Biochemist: How does a binder cover exposed aromatic and aliphatic side chains while accommodating the acidic groups beside them? That is the problem at this site on a SWIM-type domain-containing protein from Methanonatronarchaeia.

The target is: MTGGTDLPEIEEDVVELYGKRGKKAVRGVRRDCVKKYRDFWVVVGSKDHIVINDSFCDCEDYLYEVSSVNSDVEYCWHAIAVRLAKMTGRYSEVDAWYHEIQDLL

The starting minibinder is: GEKEMNIAIKIHLKQARILKRRVIKRIQKEKGEKNYLIKKIDKLYDKYEKELIEINDKYGFGNSPEMFKEIKKLLKKLKIEAKKILQ

In silico complex, binder last:
């Protein structure tokens, strides 16, 4: 939700709920690492990762931990960051569709 | 070609190849050169990849929550069946 909540107001709750992943997500949002494309999101870090539907991510944490059969992990930090960015309105926009730029990624 | 495929499906196919390679390496290291187990894993992953292509055909370029629910169920099933093969 844009404009309704800001990052300092929810940071403590996010870290309590998600631990280290939450802390990384808060830092990512604060550092303007979340980018909104027309039909997908990117979180910039040591490697850039694609987030779709606020839950799927192409990172190893998603592949090995989040998608595990008995996992207690609901989201990787990239997905949390996108969710926080949406809630706080803190993201940059890139005017491009995946199919237009997929060869550059 | 690959440019015509849904983003989520394309990435899941890439991740499936990584997972399969890792499972086969584990078989070779822990159980020796067990060709029949490797063939079972190859068949299992071939089935999963075909199922992902079917989801791609069903949903096209849409990124609906329903599509992601189906993909997640298939991935979990893949991991369960792989565990059964390796018992």

Structural biologist: Burying greasy surface pays, but burying an unpaired charge costs. Every structure and binding effect here is a model's plausible guess, with nothing measured. The starting design, our first running best, has no reliably predicted position on the target.

Biochemist: What does the swap K3E do in the binder's opening loop?

Structural biologist: It is predicted to be harmless, with no gain. Reversing the charge leaves the binder's placement uncertain, so K3 stays.

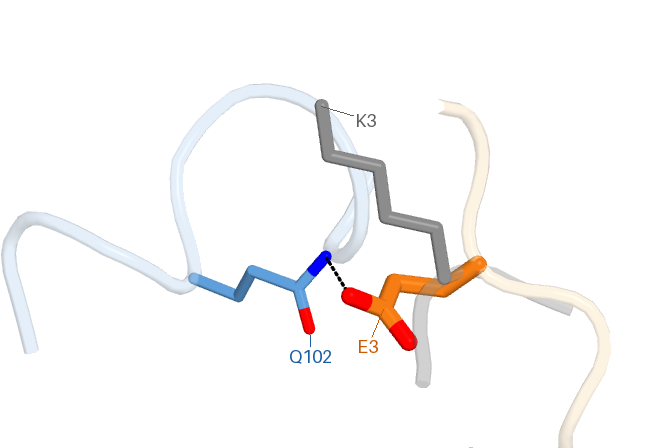
K3E near target Q102, with the old binder laid onto the new pose, the old side chain gray, the new orange and target residues blue. Only one of the repeated predictions is pictured each time, with dashes for its possible hydrogen bonds; the discussion ignores those that don't recur across predictions.

Biochemist: And A8V, in the first helix?

Structural biologist: It comes out behind in the prediction and is dropped. Neither version docks convincingly, so contacts cannot say why, though valine's branching generally suits helices poorly.

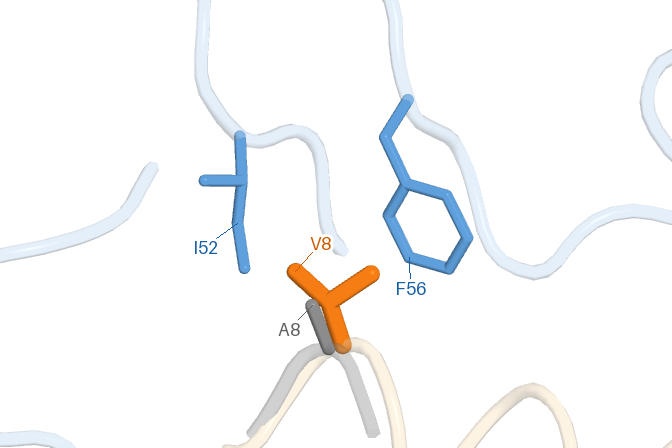
A8V with target I52 and F56.

Biochemist: What about A8L with I11L, in that same helix?

Structural biologist: This candidate comes out ahead and becomes the running best. The model now seats the binder, with its L8 against target I52 and F56 and its L11 against target I50 and F56. Leucine plausibly reaches this hydrophobic patch while favoring a helix more than valine does, but neither swap can take sole credit.

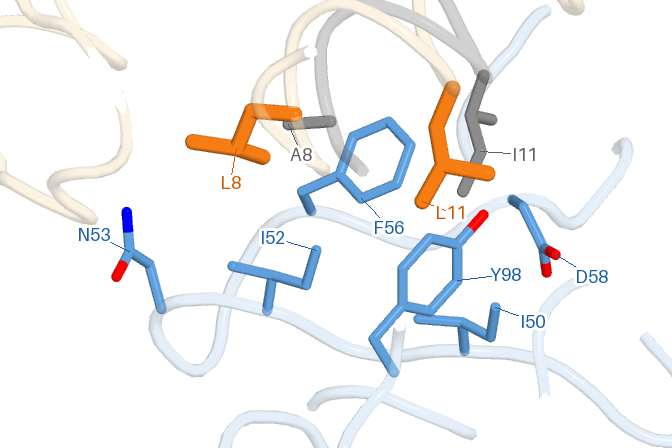
A8L and I11L with target residues including I50, I52 and F56.

Biochemist: Suppose the opening loop takes E4Y.

Structural biologist: The prediction is about level, so the running best stands. Tyrosine meets target H99 where glutamate has no steady partner, but that contact brings no evident benefit.

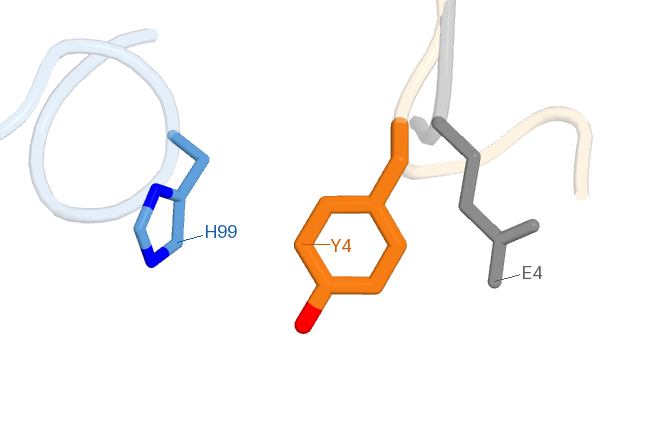
E4Y with target H99.

Biochemist: How about K3R in that loop and H12N in the first helix?

Structural biologist: The pair is far less likely to bind, by the model, and is discarded. Binder K3 has no lasting contact, whereas its H12 rests on target F56. Losing that ring may be why the candidate has no settled position, though the swaps are not separated.

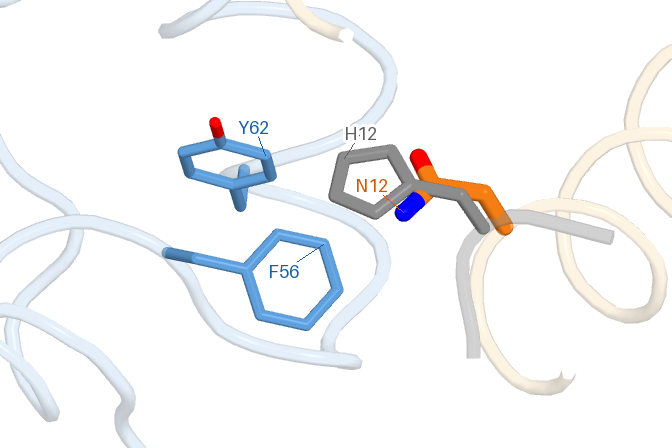
H12N with target F56 and Y62.

Biochemist: And N63K in a later loop, with F68H in the third helix?

Structural biologist: They are predicted to be very harmful and are left out. In the running best, binder N63 touches target I52, and binder F68 covers target S55 and F56. The docking now becomes unreliable, perhaps because a new charge and a more polar ring suit that greasy patch poorly.

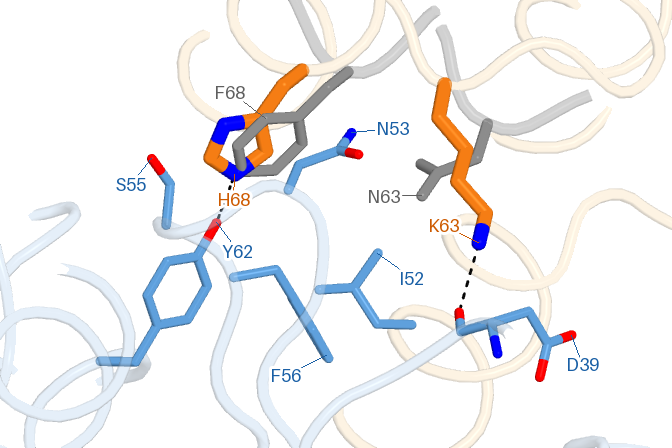
N63K and F68H with target residues including I52, S55 and F56.

Biochemist: What of R22A and L75A, in the first and third helices?

Structural biologist: This candidate falls far behind in the prediction, so both originals stay. Binder R22 lies against target Y64, and binder L75 against target S67. Alanines presumably cannot fill those spaces, and no dependable placement remains.

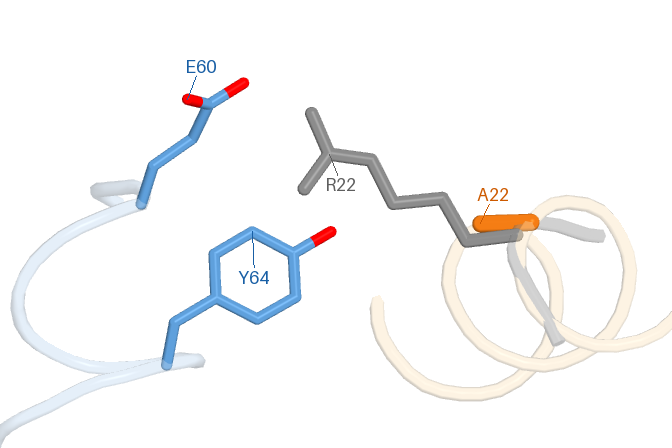
R22A near target E60 and Y64, with the variant laid onto the earlier design's pose.

Biochemist: How does I18E fare in the first helix?

Structural biologist: It is predicted to be harmful and is rejected. Isoleucine contacts target L63, while the glutamate version finds no clear seat. A carboxylate probably fits badly beside a leucine on an already acidic surface.

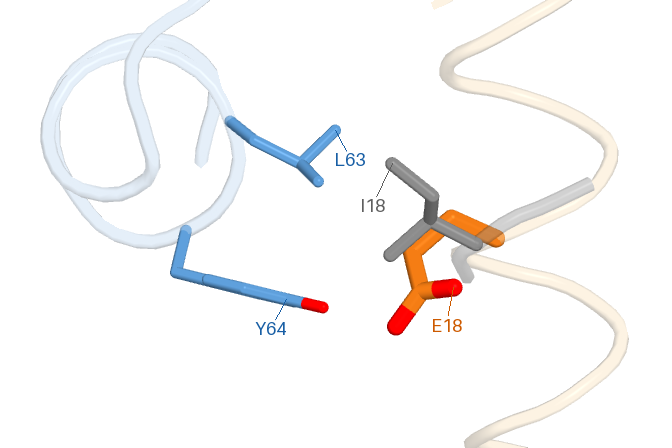
I18E with target L63 and Y64.

Biochemist: What if E4Y comes with I7L and I18M in the first helix?

Structural biologist: Together they are predicted to be helpful, and all enter the running best. Binder Y4 meets target Q102. Leucine at 7 keeps target I52 and Y98 and adds F40 and I50, while methionine at 18 keeps target L63 and adds E60. The broader packing may outweigh a lost hydrogen bond from binder K10 to target Q102, though each swap's share is unknown.

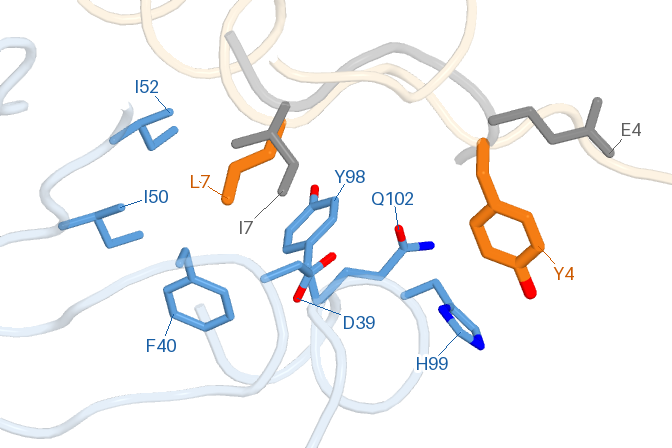
I7L and E4Y with target residues including F40, I50, I52, Y98 and Q102.

Biochemist: And K10I with I80A, in the first and third helices?

Structural biologist: The model makes binding much less likely, so neither is kept. Binder position 10 loses its hydrogen bond to target Y98, which isoleucine's side chain cannot make, and alanine at 80 only grazes target V69, where isoleucine packs. Binder M18 also leaves target E60 and L63. New contacts from binder L11 to target I52 and binder K14 to target Y98 apparently cannot compensate.

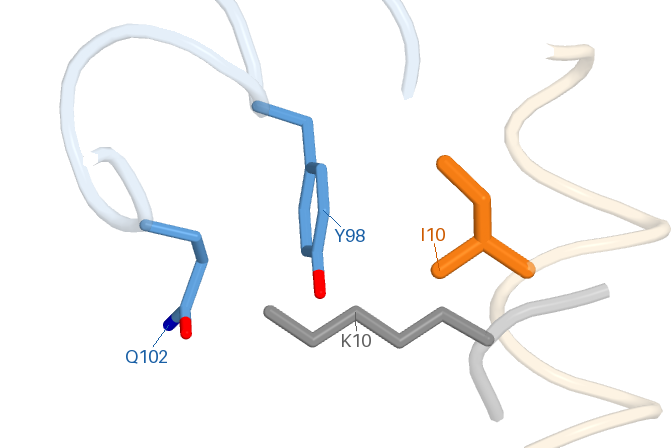
K10I with target Y98 and Q102.

Biochemist: What does M5L do in the opening loop?

Structural biologist: It comes out far behind in the prediction, and methionine stays. Methionine brushes target Y98 and leucine has no steady contact, but so small a loss hardly explains the drop.

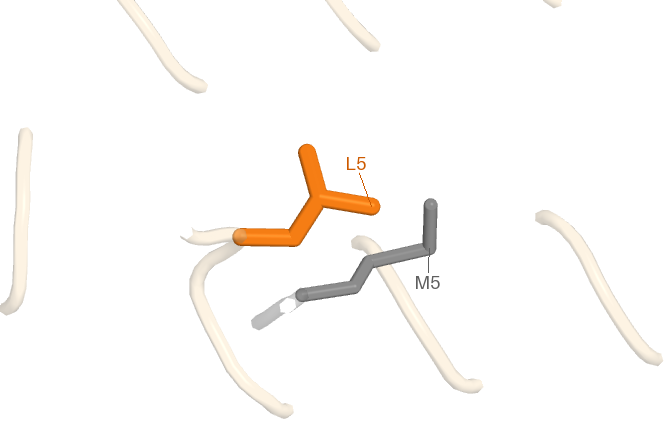
M5L, with no target residue close enough to draw.

Biochemist: Consider Y4K, M5K and L7V together.

Structural biologist: They are predicted to be very harmful and are set aside. The binder's placement turns uncertain, with no assured contact from its position 4 to target Q102, or from 5 to target Y98. Valine may be too short to replace binder L7 among target F40, I50, I52 and Y98, but the lysines could also be responsible.

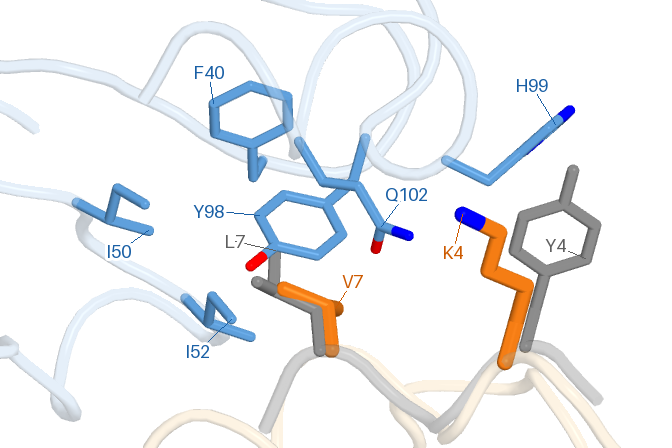
L7V and Y4K with target residues including F40, I50, I52, Y98 and Q102.

Biochemist: What about I9V in the first helix?

Structural biologist: It is more likely to bind, by the model, and joins the running best. Neither side chain steadily touches the target. Binder K14 gains a hydrogen bond to the backbone of target L105, so the benefit may be indirect.

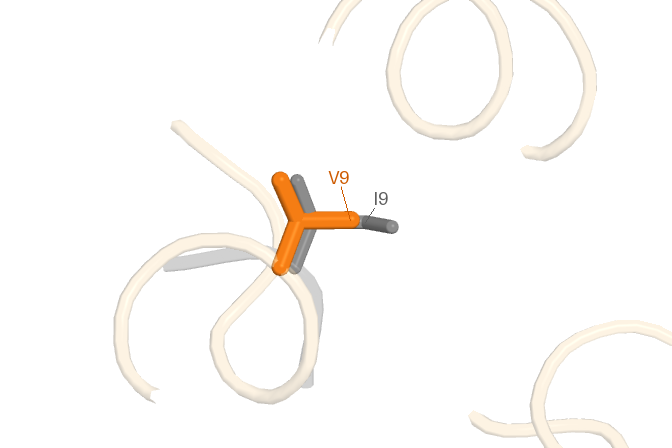
I9V, with no target residue close enough to draw.

Biochemist: And R22W, farther along that helix?

Structural biologist: The prediction puts it far behind, so arginine remains. Tryptophan scarcely reaches target Y64, where the flexible arginine seems to fit better. Hydrogen bonds from binder M5, K10 and K14 to target Y98, Q102 and L105, respectively, also disappear, although K10 gains one to target Y98.

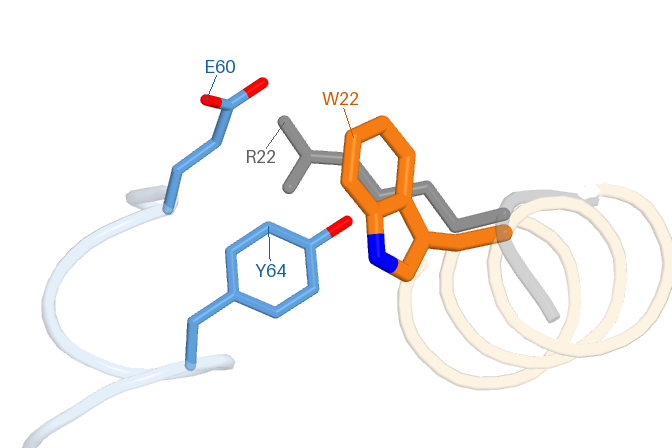
R22W with target E60 and Y64.

Biochemist: How does Y45F do in the second helix?

Structural biologist: It is predicted to be helpful and is carried forward. Neither ring has a stable target contact. Binder N63 gains a hydrogen bond to target N53 in place of one made through its own backbone, and leaves target I52. Removing the hydroxyl may adjust the binder's internal packing, but the contacts give no clear explanation.

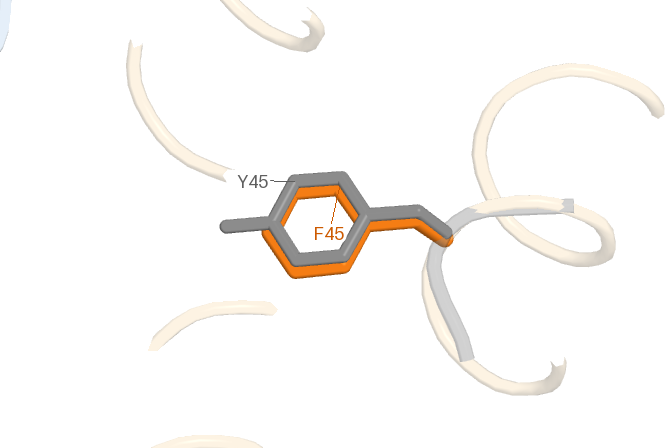
Y45F, with no target residue close enough to draw.

Biochemist: What does M5L do on this background?

Structural biologist: It is again predicted to be very harmful and is dropped. Here the backbone of binder M5 hydrogen-bonds to target Y98. With leucine that bond goes, as do binder Y4's contact with target H99 and binder N63's bond to target N53. Leucine has the same backbone groups, so it may be changing how the loop sits.

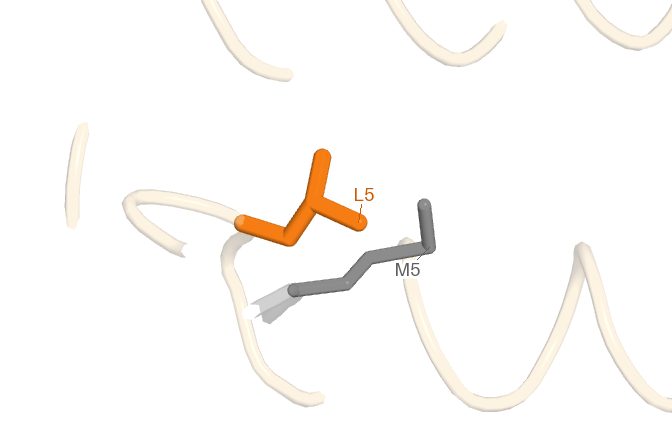
M5L on this background, with no target residue close enough to draw.

Biochemist: Which design is best overall?

Structural biologist: The one carrying E4Y, I7L, A8L, I9V, I11L, I18M and Y45F. It comes out far ahead of the start, with a confidently predicted interface.

Its sequence is: GEKYMNLLVKLHLKQARMLKRRVIKRIQKEKGEKNYLIKKIDKLFDKYEKELIEINDKYGFGNSPEMFKEIKKLLKKLKIEAKKILQ

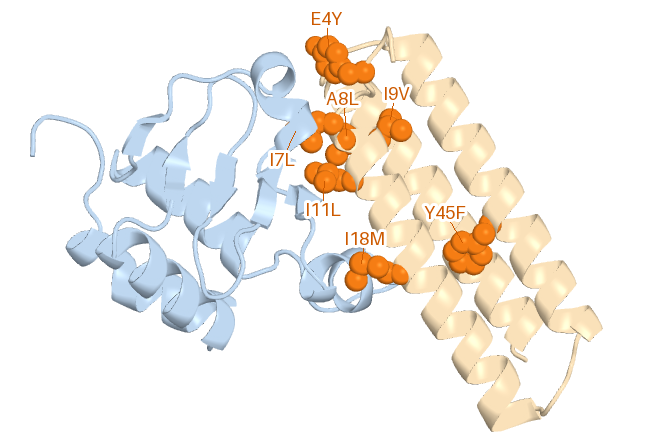
The whole final complex, with the target pale blue, the binder pale orange and side chains that differ from the start as orange spheres.

Biochemist: So what does this target want from a binder?

Structural biologist: The predictions favor a helix with leucines at 7, 8 and 11 over the target's F40, I50, I52, F56 and Y98, and the rings of binder H12 and F68 also against target F56. Farther along, they favor nonpolar binder M18 and L19 on target L63, the long binder R22 on target Y64, and binder I80 on target V69.

Polar contacts complete the modelled interface. Binder Q15 hydrogen-bonds to the backbone of target C57, D58 and C59, and binder K10, K14 and K79 to that of target Q102, L105 and L63, respectively. In the binder's loops, Y4 lies on target H99 and Q102, the M5 backbone bonds to target Y98, and N63 to target N53. Away from the interface, binder V9 and F45 are preferred.

The predictions argue against glutamate at binder position 18, tryptophan at 22, leucine at 5 and valine at 8. Less certainly, because those swaps come in groups, they also disfavor shortening the packing side chains or making them more polar.